Target, a DUF6894 family protein from Acetobacteraceae (possibly one domain of it): MPRFFFDIDDGETQSTDEEGTELLDGEAASREATSVLPEIARNRRLGGNRRDLTCDVRNGGGQVIFTTSLSQVGRWLKQPLQEVS

Starting binder, a nanobody numbered sequentially along its chain: QVQLVETGGGLVQTGGSLRLSCKASGRTDDIFAMGWFRQAPGKERDFVAKIRWASGRTTYADSVKGRFTISRDNASNMVYLLMNNLKPEDTAVYYCAAQESFNFLSTSEKAVDYWGQGTQVTVSS

Backbone model:
Amino acid sequence: MPRFFFDIDDGETQSTDEEGTELLDGEAASREATSVLPEIARNRRLGGNRRDLTCDVRNGGGQVIFTTSLSQVGRWLKQPLQEVS
Amino acid sequence: QVQLVETGGGLVQTGGSLRLSCKASGRTDDIFAMGWFRQAPGKERDFVAKIRWASGRTTYADSVKGRFTISRDNASNMVYLLMNNLKPEDTAVYYCAAQESFNFLSTSEKAVDYWGQGTQVTVSS
Repeated sequence: MPRFFFDIDDGETQSTDEEGTELLDGEAASREATSVLPEIARNRRLGGNRRDLTCDVRNGGGQVIFTTSLSQVGRWLKQPLQEVS
Repeated sequence: QVQLVETGGGLVQTGGSLRLSCKASGRTDDIFAMGWFRQAPGKERDFVAKIRWASGRTTYADSVKGRFTISRDNASNMVYLLMNNLKPEDTAVYYCAAQESFNFLSTSEKAVDYWGQGTQVTVSS
């Protein structure tokens, strides 16, 4: 089976996949990339109001053939804590 | 740090069954996958099975597919390996493994962040 490489960027940490994973084809690799981002998001906490996760799929020739992202944006519409002295 | 403790190894006859358990303790919040490797005397440590912690998705080495089943209990931080139809070739020290890195799709031992001490499985003819 062909080998694919999954490079992940969470906006603070970049991970380059040097080992790769054997998968049936590029569509299988795209499904894996799409499935891993929610798993990372579920296991990590961010303190800011914006979170952007990106996964790039590279083939054995080093070409990026698929990219996927997951973005979360929060903002306060009112201050969460407000006191006047 | 994460500590992994295996139990359930032992001596079993060919065709028999055995269940290994692995308890993860310590700072387990960032574990993405857990699994099992094995090492026969004089050989390299080989991948056996792993389970992705959030999704429950499993991956097996071809040599054990259909005979071994990996499962997890998230509440207790336990991972299990049910080994059926055991063969003498399955004789090895079995190691529990855990991955914290984003490269948790890899089945290479180089992608493992934590190892247990190992438990001996011996399959007699």

The site spans a helical stretch of the target from E32 to R44, strand residues F6 and I8, and loop residues between D10 and T21. It mixes hydrophobic side chains with charged ones, and all three binder CDRs reach it. Every structure here comes from a model, and every effect on binding is computed from those structures, not measured. Each design makes swaps in the incumbent, the best binder so far, and is compared with it.

## Leucine at 32

What does F32L do in CDR1, where the phenylalanine rests against target I40 and N43?

Predicted binding is stronger, and this design becomes the incumbent. Leucine keeps both contacts, and binder K110 now reaches target E19. The smaller hydrophobic side chain may fit more comfortably.

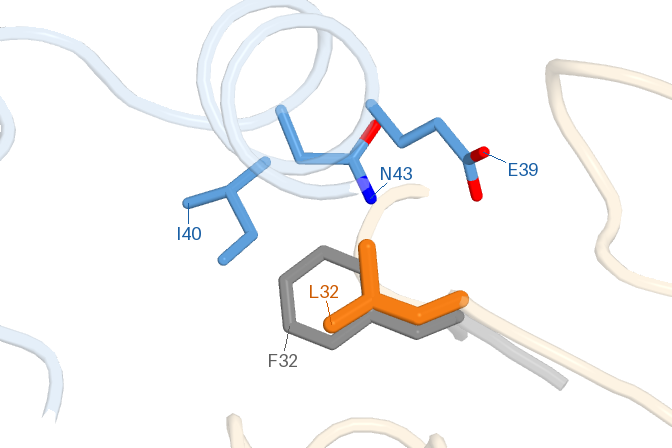
F32L beside target E39, I40 and N43, with the old side chain gray, the new one orange and target residues blue. These views use one predicted model apiece and draw its polar contacts as dashes; the text follows the consensus of the predictions, so the two can differ.

## Tyrosine and proline in CDR3

How do F102Y and L105P fare together? F102 touches target I8, D10, S15, I40 and R44, while L105 touches target F6, E32 and V36.

The pair underperforms in silico and is dropped. The model cannot place the binder reliably. Proline may distort the loop, but the two effects cannot be separated here.

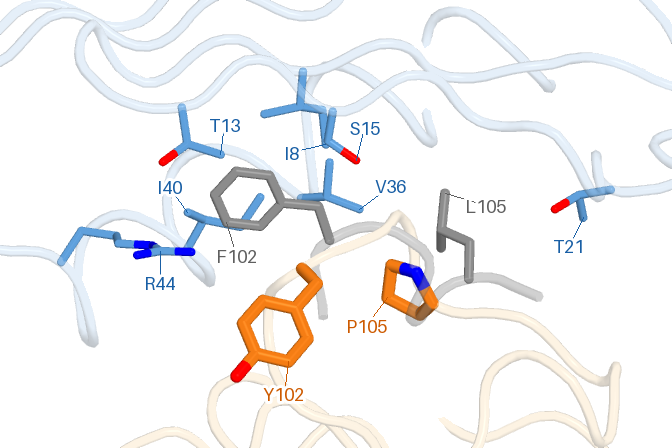
F102Y and L105P laid onto the earlier pose, near target I8, S15, V36 and I40.

## Positions 104 and 108

What about F104S with S108Y? F104 lies against target V36, E39 and I40, and S108 hydrogen-bonds to target E19.

Predicted affinity is far lower, so neither is kept. No dependable pose emerges. Losing a hydrophobic ring, crowding a small polar position, or both could be responsible.

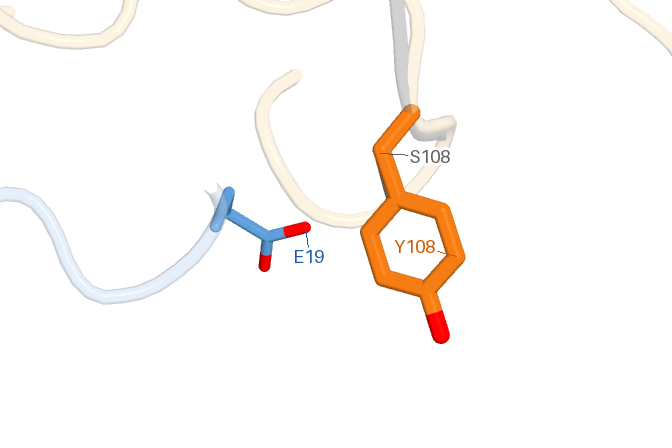
S108Y laid onto the earlier pose, beside target E19.

## Tyrosine at 52

What follows from R52Y in CDR2, where arginine forms salt bridges with target E32 and E39 and a hydrogen bond with S35?

The swap is expected to hurt and is set aside. Tyrosine hydrogen-bonds to target E32 and touches E39, and neighbouring contacts rearrange. A neutral ring probably cannot replace a positive charge between two acids.

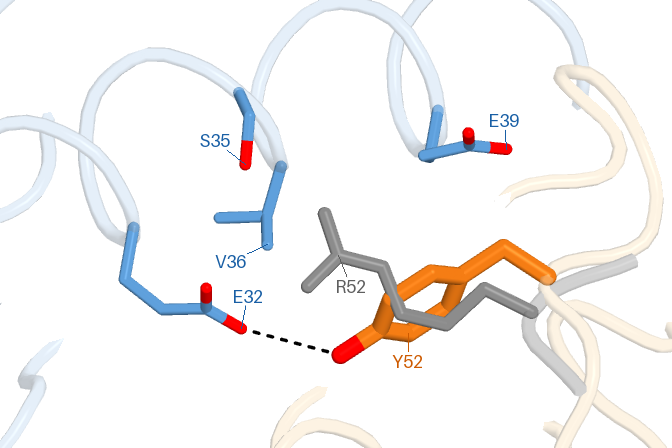
R52Y with target E32, S35, V36 and E39.

## Valine at 32

How does L32V compare, given that leucine meets target I40 and N43?

Predicted binding is much weaker, and leucine stays. The pose becomes uncertain. Valine, shorter and branched near the backbone, may not fill the same space.

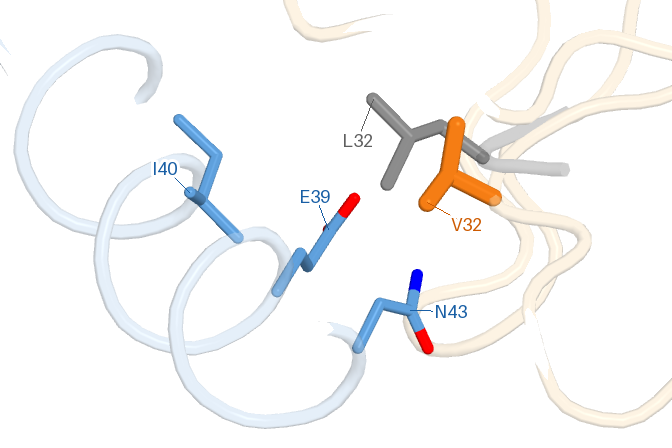
L32V near target E39, I40 and N43.

## Histidine at 99

Does Q99H matter, at a CDR3 position with no consistent target contact?

Predicted affinity is about the same, and the incumbent stands. Histidine finds no lasting partner either, which probably explains the indifference.

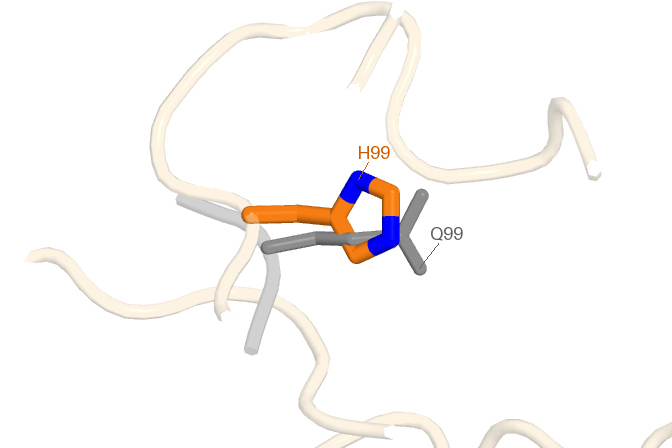
Q99H, with no target residue close enough to draw.

## Positions 103 and 105

What happens with N103S and L105G? N103 only grazes target D17 and E19, while L105 sits against target F6, E32 and V36.

Together they are predicted to destabilize the complex greatly and are discarded. The binder has no reliable placement. Glycine removes a hydrophobic side chain and may loosen the loop, though serine could share the blame.

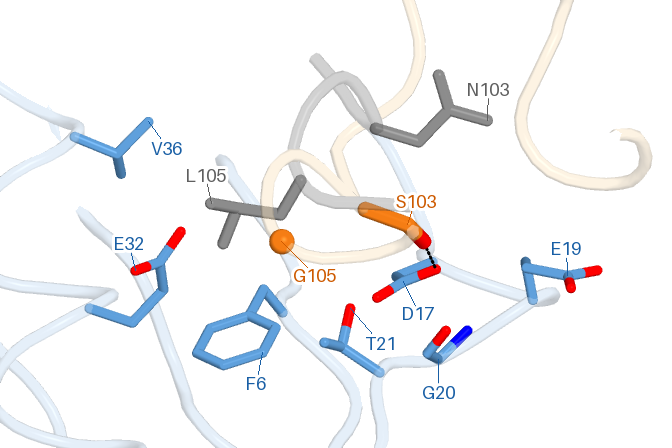
N103S and L105G near target F6, D17, E19 and V36.

## Tryptophan at 52

What does R52W make of the position that pairs with target E32 and E39?

It underperforms badly in silico, so arginine remains. The model settles on no trustworthy pose. Like tyrosine, tryptophan lacks the charge, and its greater bulk may add crowding.

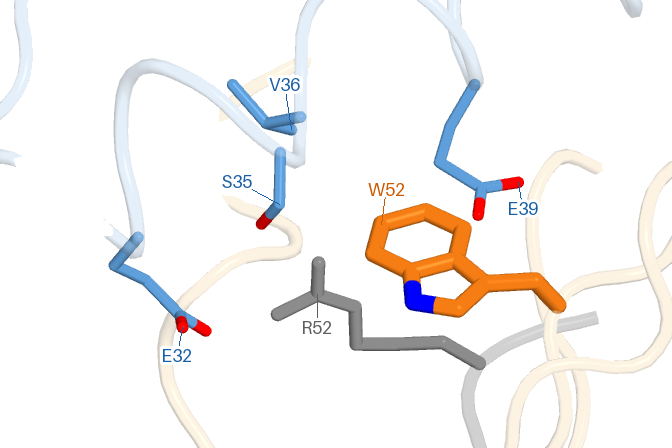
R52W with target E32, S35, V36 and E39.

## Positions 31 and 54

How do I31L and A54M fare? The I31 backbone hydrogen-bonds to target N43, and A54 touches target E39.

Predicted affinity is lower, and both are dropped. L31 keeps the backbone bond, M54 meets target R42 instead of E39, and binder K110 loses target E19. These shifts do not show which swap is costly.

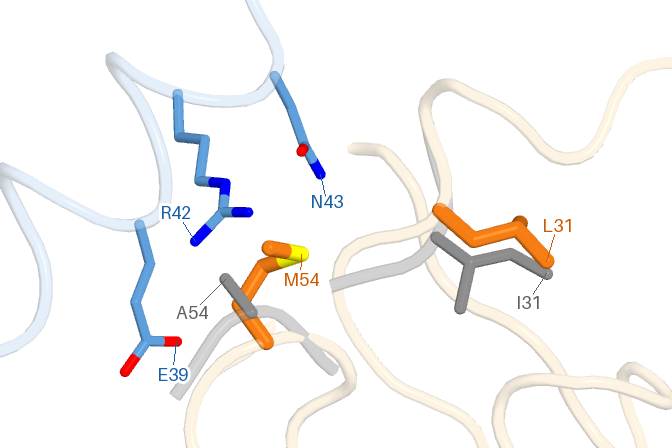
I31L and A54M beside target E39, R42 and N43.

## Positions 55 and 102

What comes of S55F with F102Y? S55 hydrogen-bonds to target E39, and F102 lies among target I8, D10, S15, I40 and R44.

This design outperforms the incumbent in silico and replaces it. F55 covers target P38, E39 and R42. Y102 keeps most of the ring's contacts and adds a hydrogen bond to target D10. Binder D30 gains a backbone bond to target R44, while L32 loses target I40. Either swap could supply the gain, but tyrosine's presence here casts suspicion on proline in the earlier pairing.

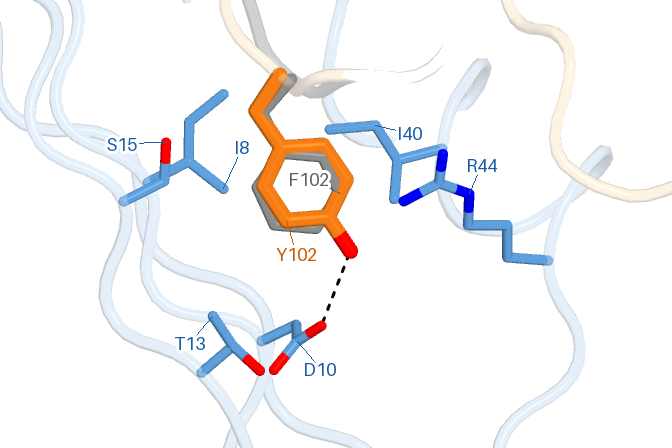
F102Y among target I8, D10, S15, I40 and R44.

## Lysine at 105

What is the effect of L105K, where leucine nestles against target F6 and V36?

Predicted binding is far weaker, and leucine is retained. The pose is no longer reliable, probably because a charge suits this hydrophobic patch poorly. The proline and glycine designs also fit a need for nonpolar bulk here.

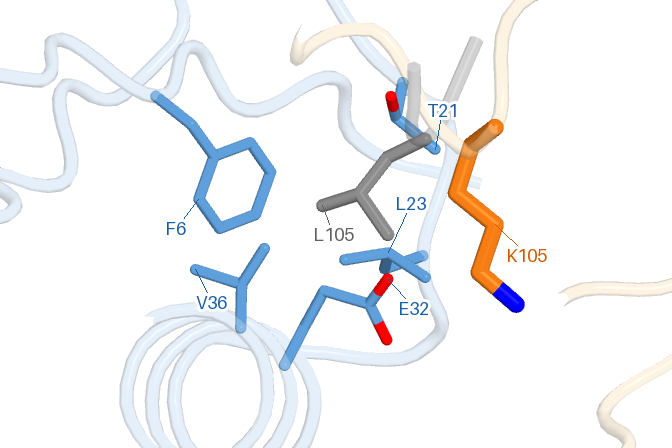
L105K near target F6, T21, L23 and V36.

## Glutamate at 54

What does A54E do, where alanine touches target E39 and R42 and bonds to R42 through its backbone?

It is predicted to stabilize the complex and joins the incumbent. Glutamate forms a salt bridge with target R42 and a hydrogen bond with N43. These polar links, which methionine did not offer, likely explain the gain.

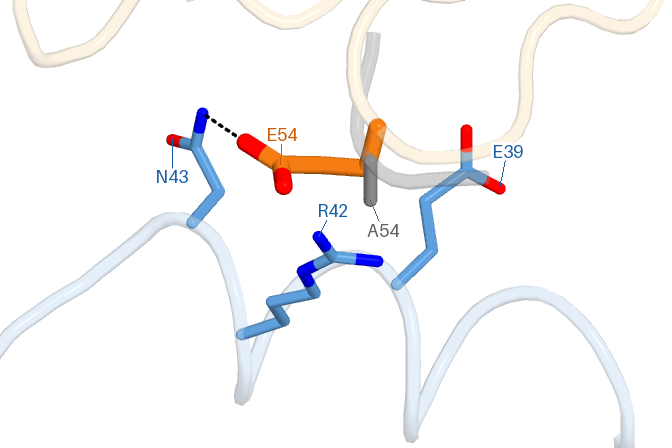
A54E with target E39, R42 and N43.

## Threonine at 106

How about S106T in CDR3, where serine only brushes target E19, G20 and T21?

The swap is expected to hurt considerably and is not adopted. Threonine's contacts are just as faint, while binder D30 loses target R44 and E54 loses its hydrogen bond to target N43. The binder may shift, but local contacts do not explain so large a drop.

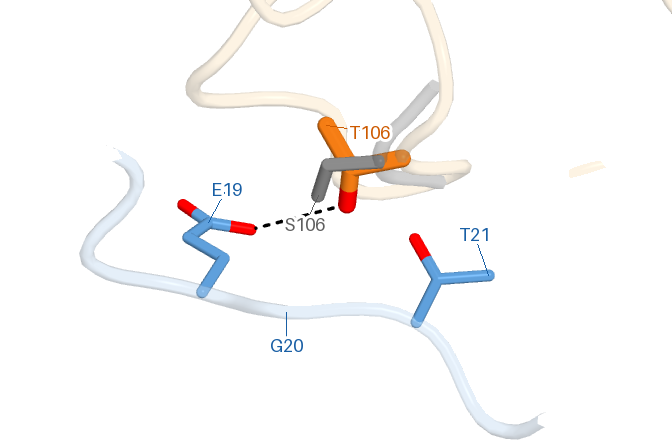
S106T beside target E19, G20 and T21.

## Positions 100 and 106

And if S106T comes with E100N? E100 bonds to target R44 through its backbone, and S106 skims the target's E19 to T21 loop.

Predicted affinity is higher, and both swaps enter the incumbent. N100 keeps the backbone bond, while T106 now leans on target E19 and hydrogen-bonds to the G20 backbone. Only E100N separates this design from the previous one, so it may let CDR3 settle differently. Whether it would help without threonine is untested.

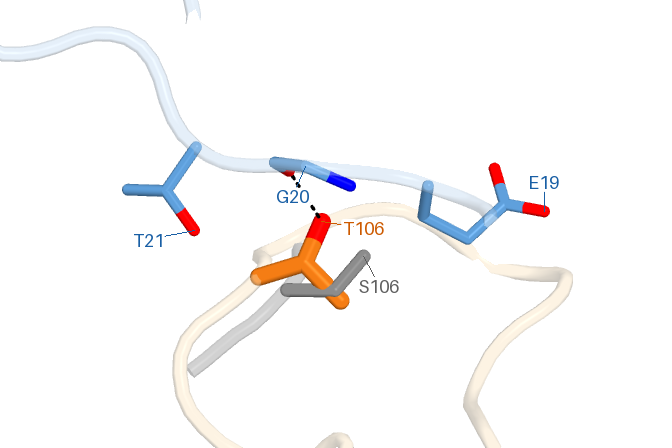
S106T with target E19, G20 and T21.

## Tyrosine at 32

What does L32Y bring, now that leucine touches only target N43?

Predicted binding is much weaker, so leucine stays. Tyrosine reaches target I40 as well, but binder D30 and E54 lose hydrogen bonds to target R44 and N43. The large ring may push its neighbours out of place, in keeping with leucine's advantage over phenylalanine.

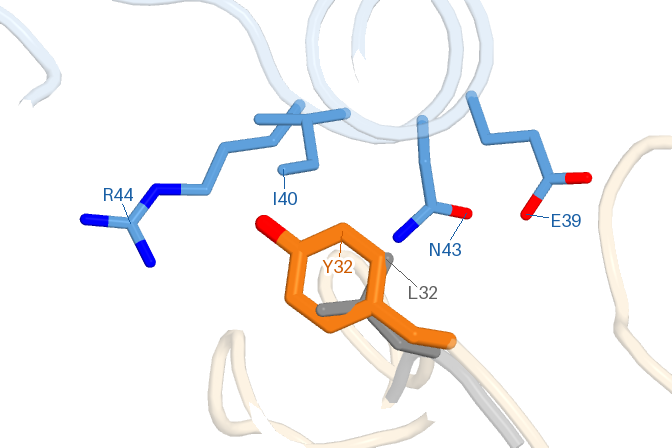
L32Y near target E39, I40, N43 and R44.

## Lysine at 102

How does Y102K fare, replacing a ring that hydrogen-bonds to target D10 and touches I8, S15, I40 and R44?

It is predicted to destabilize the complex severely and is rejected. No credible pose remains. Lysine could in principle pair with target D10, but it probably cannot cover I8 and I40 as a ring does.

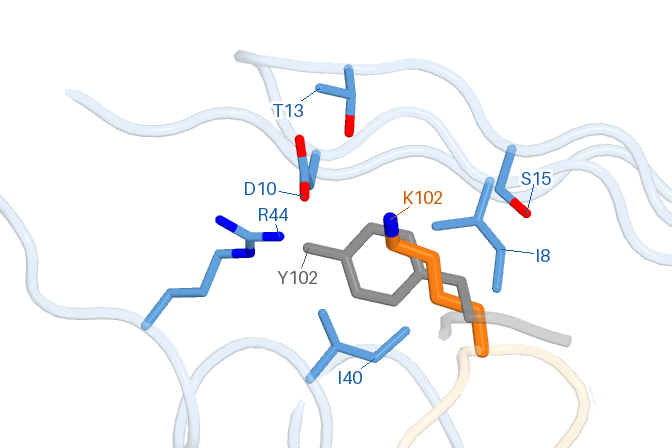
Y102K among target I8, D10, S15, I40 and R44.

## Serine at 103

What does N103S do alone, now that asparagine hydrogen-bonds to target S15?

It underperforms by a wide margin in silico, and the incumbent holds. Serine makes no stable contact, binder Y102 loses target R44, and T106 loses its bond to target G20. Asparagine may brace the loop, so its loss could also have mattered alongside L105G.

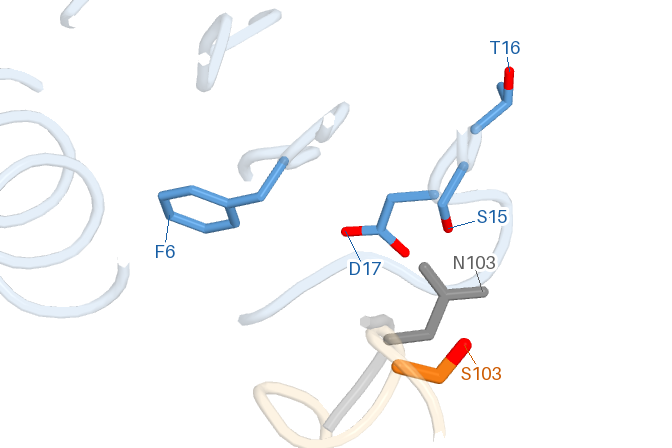
N103S near target F6, S15, T16 and D17.

## What this target wants

The best design overall carries F32L, A54E, S55F, E100N, F102Y and S106T: QVQLVETGGGLVQTGGSLRLSCKASGRTDDILAMGWFRQAPGKERDFVAKIRWEFGRTTYADSVKGRFTISRDNASNMVYLLMNNLKPEDTAVYYCAAQNSYNFLTTSEKAVDYWGQGTQVTVSS

Its predicted binding is far stronger than the starting binder's, and its interface is modelled with confidence.

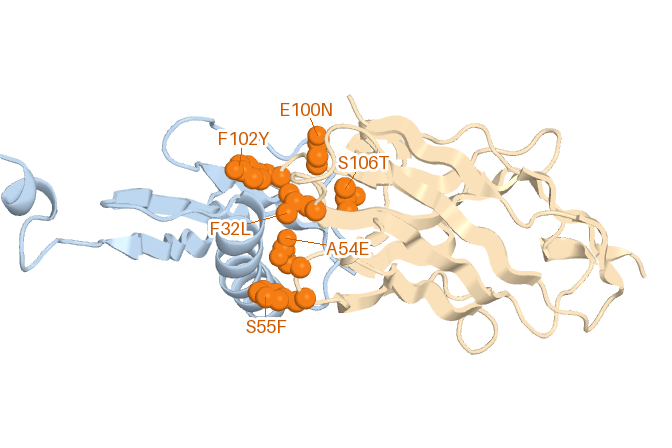
The whole final complex, with the target pale blue, the binder pale orange and the changed side chains as orange spheres.

The predictions favor a hydrophobic core in CDR3: an aromatic ring at 102 over target I8 and I40, phenylalanine at 104 against V36 and I40, and leucine at 105 against F6 and V36. The evidence for F104 comes only from a paired swap.

Along the target helix, they favor complementary charges in CDR2, with R52 facing target E32 and E39, and E54 facing target R42. Binder R57 and D30 add modelled salt bridges to target E32 and R44, though neither was varied. At binder position 32, medium-sized leucine does best.

Toward the target's loops, the predictions favor asparagine at 103. F55 with Y102, and N100 with T106, are supported as pairs. They argue against lysine at 102 or 105, aromatics at 52, valine or tyrosine at 32, serine at 103, and S106T without E100N.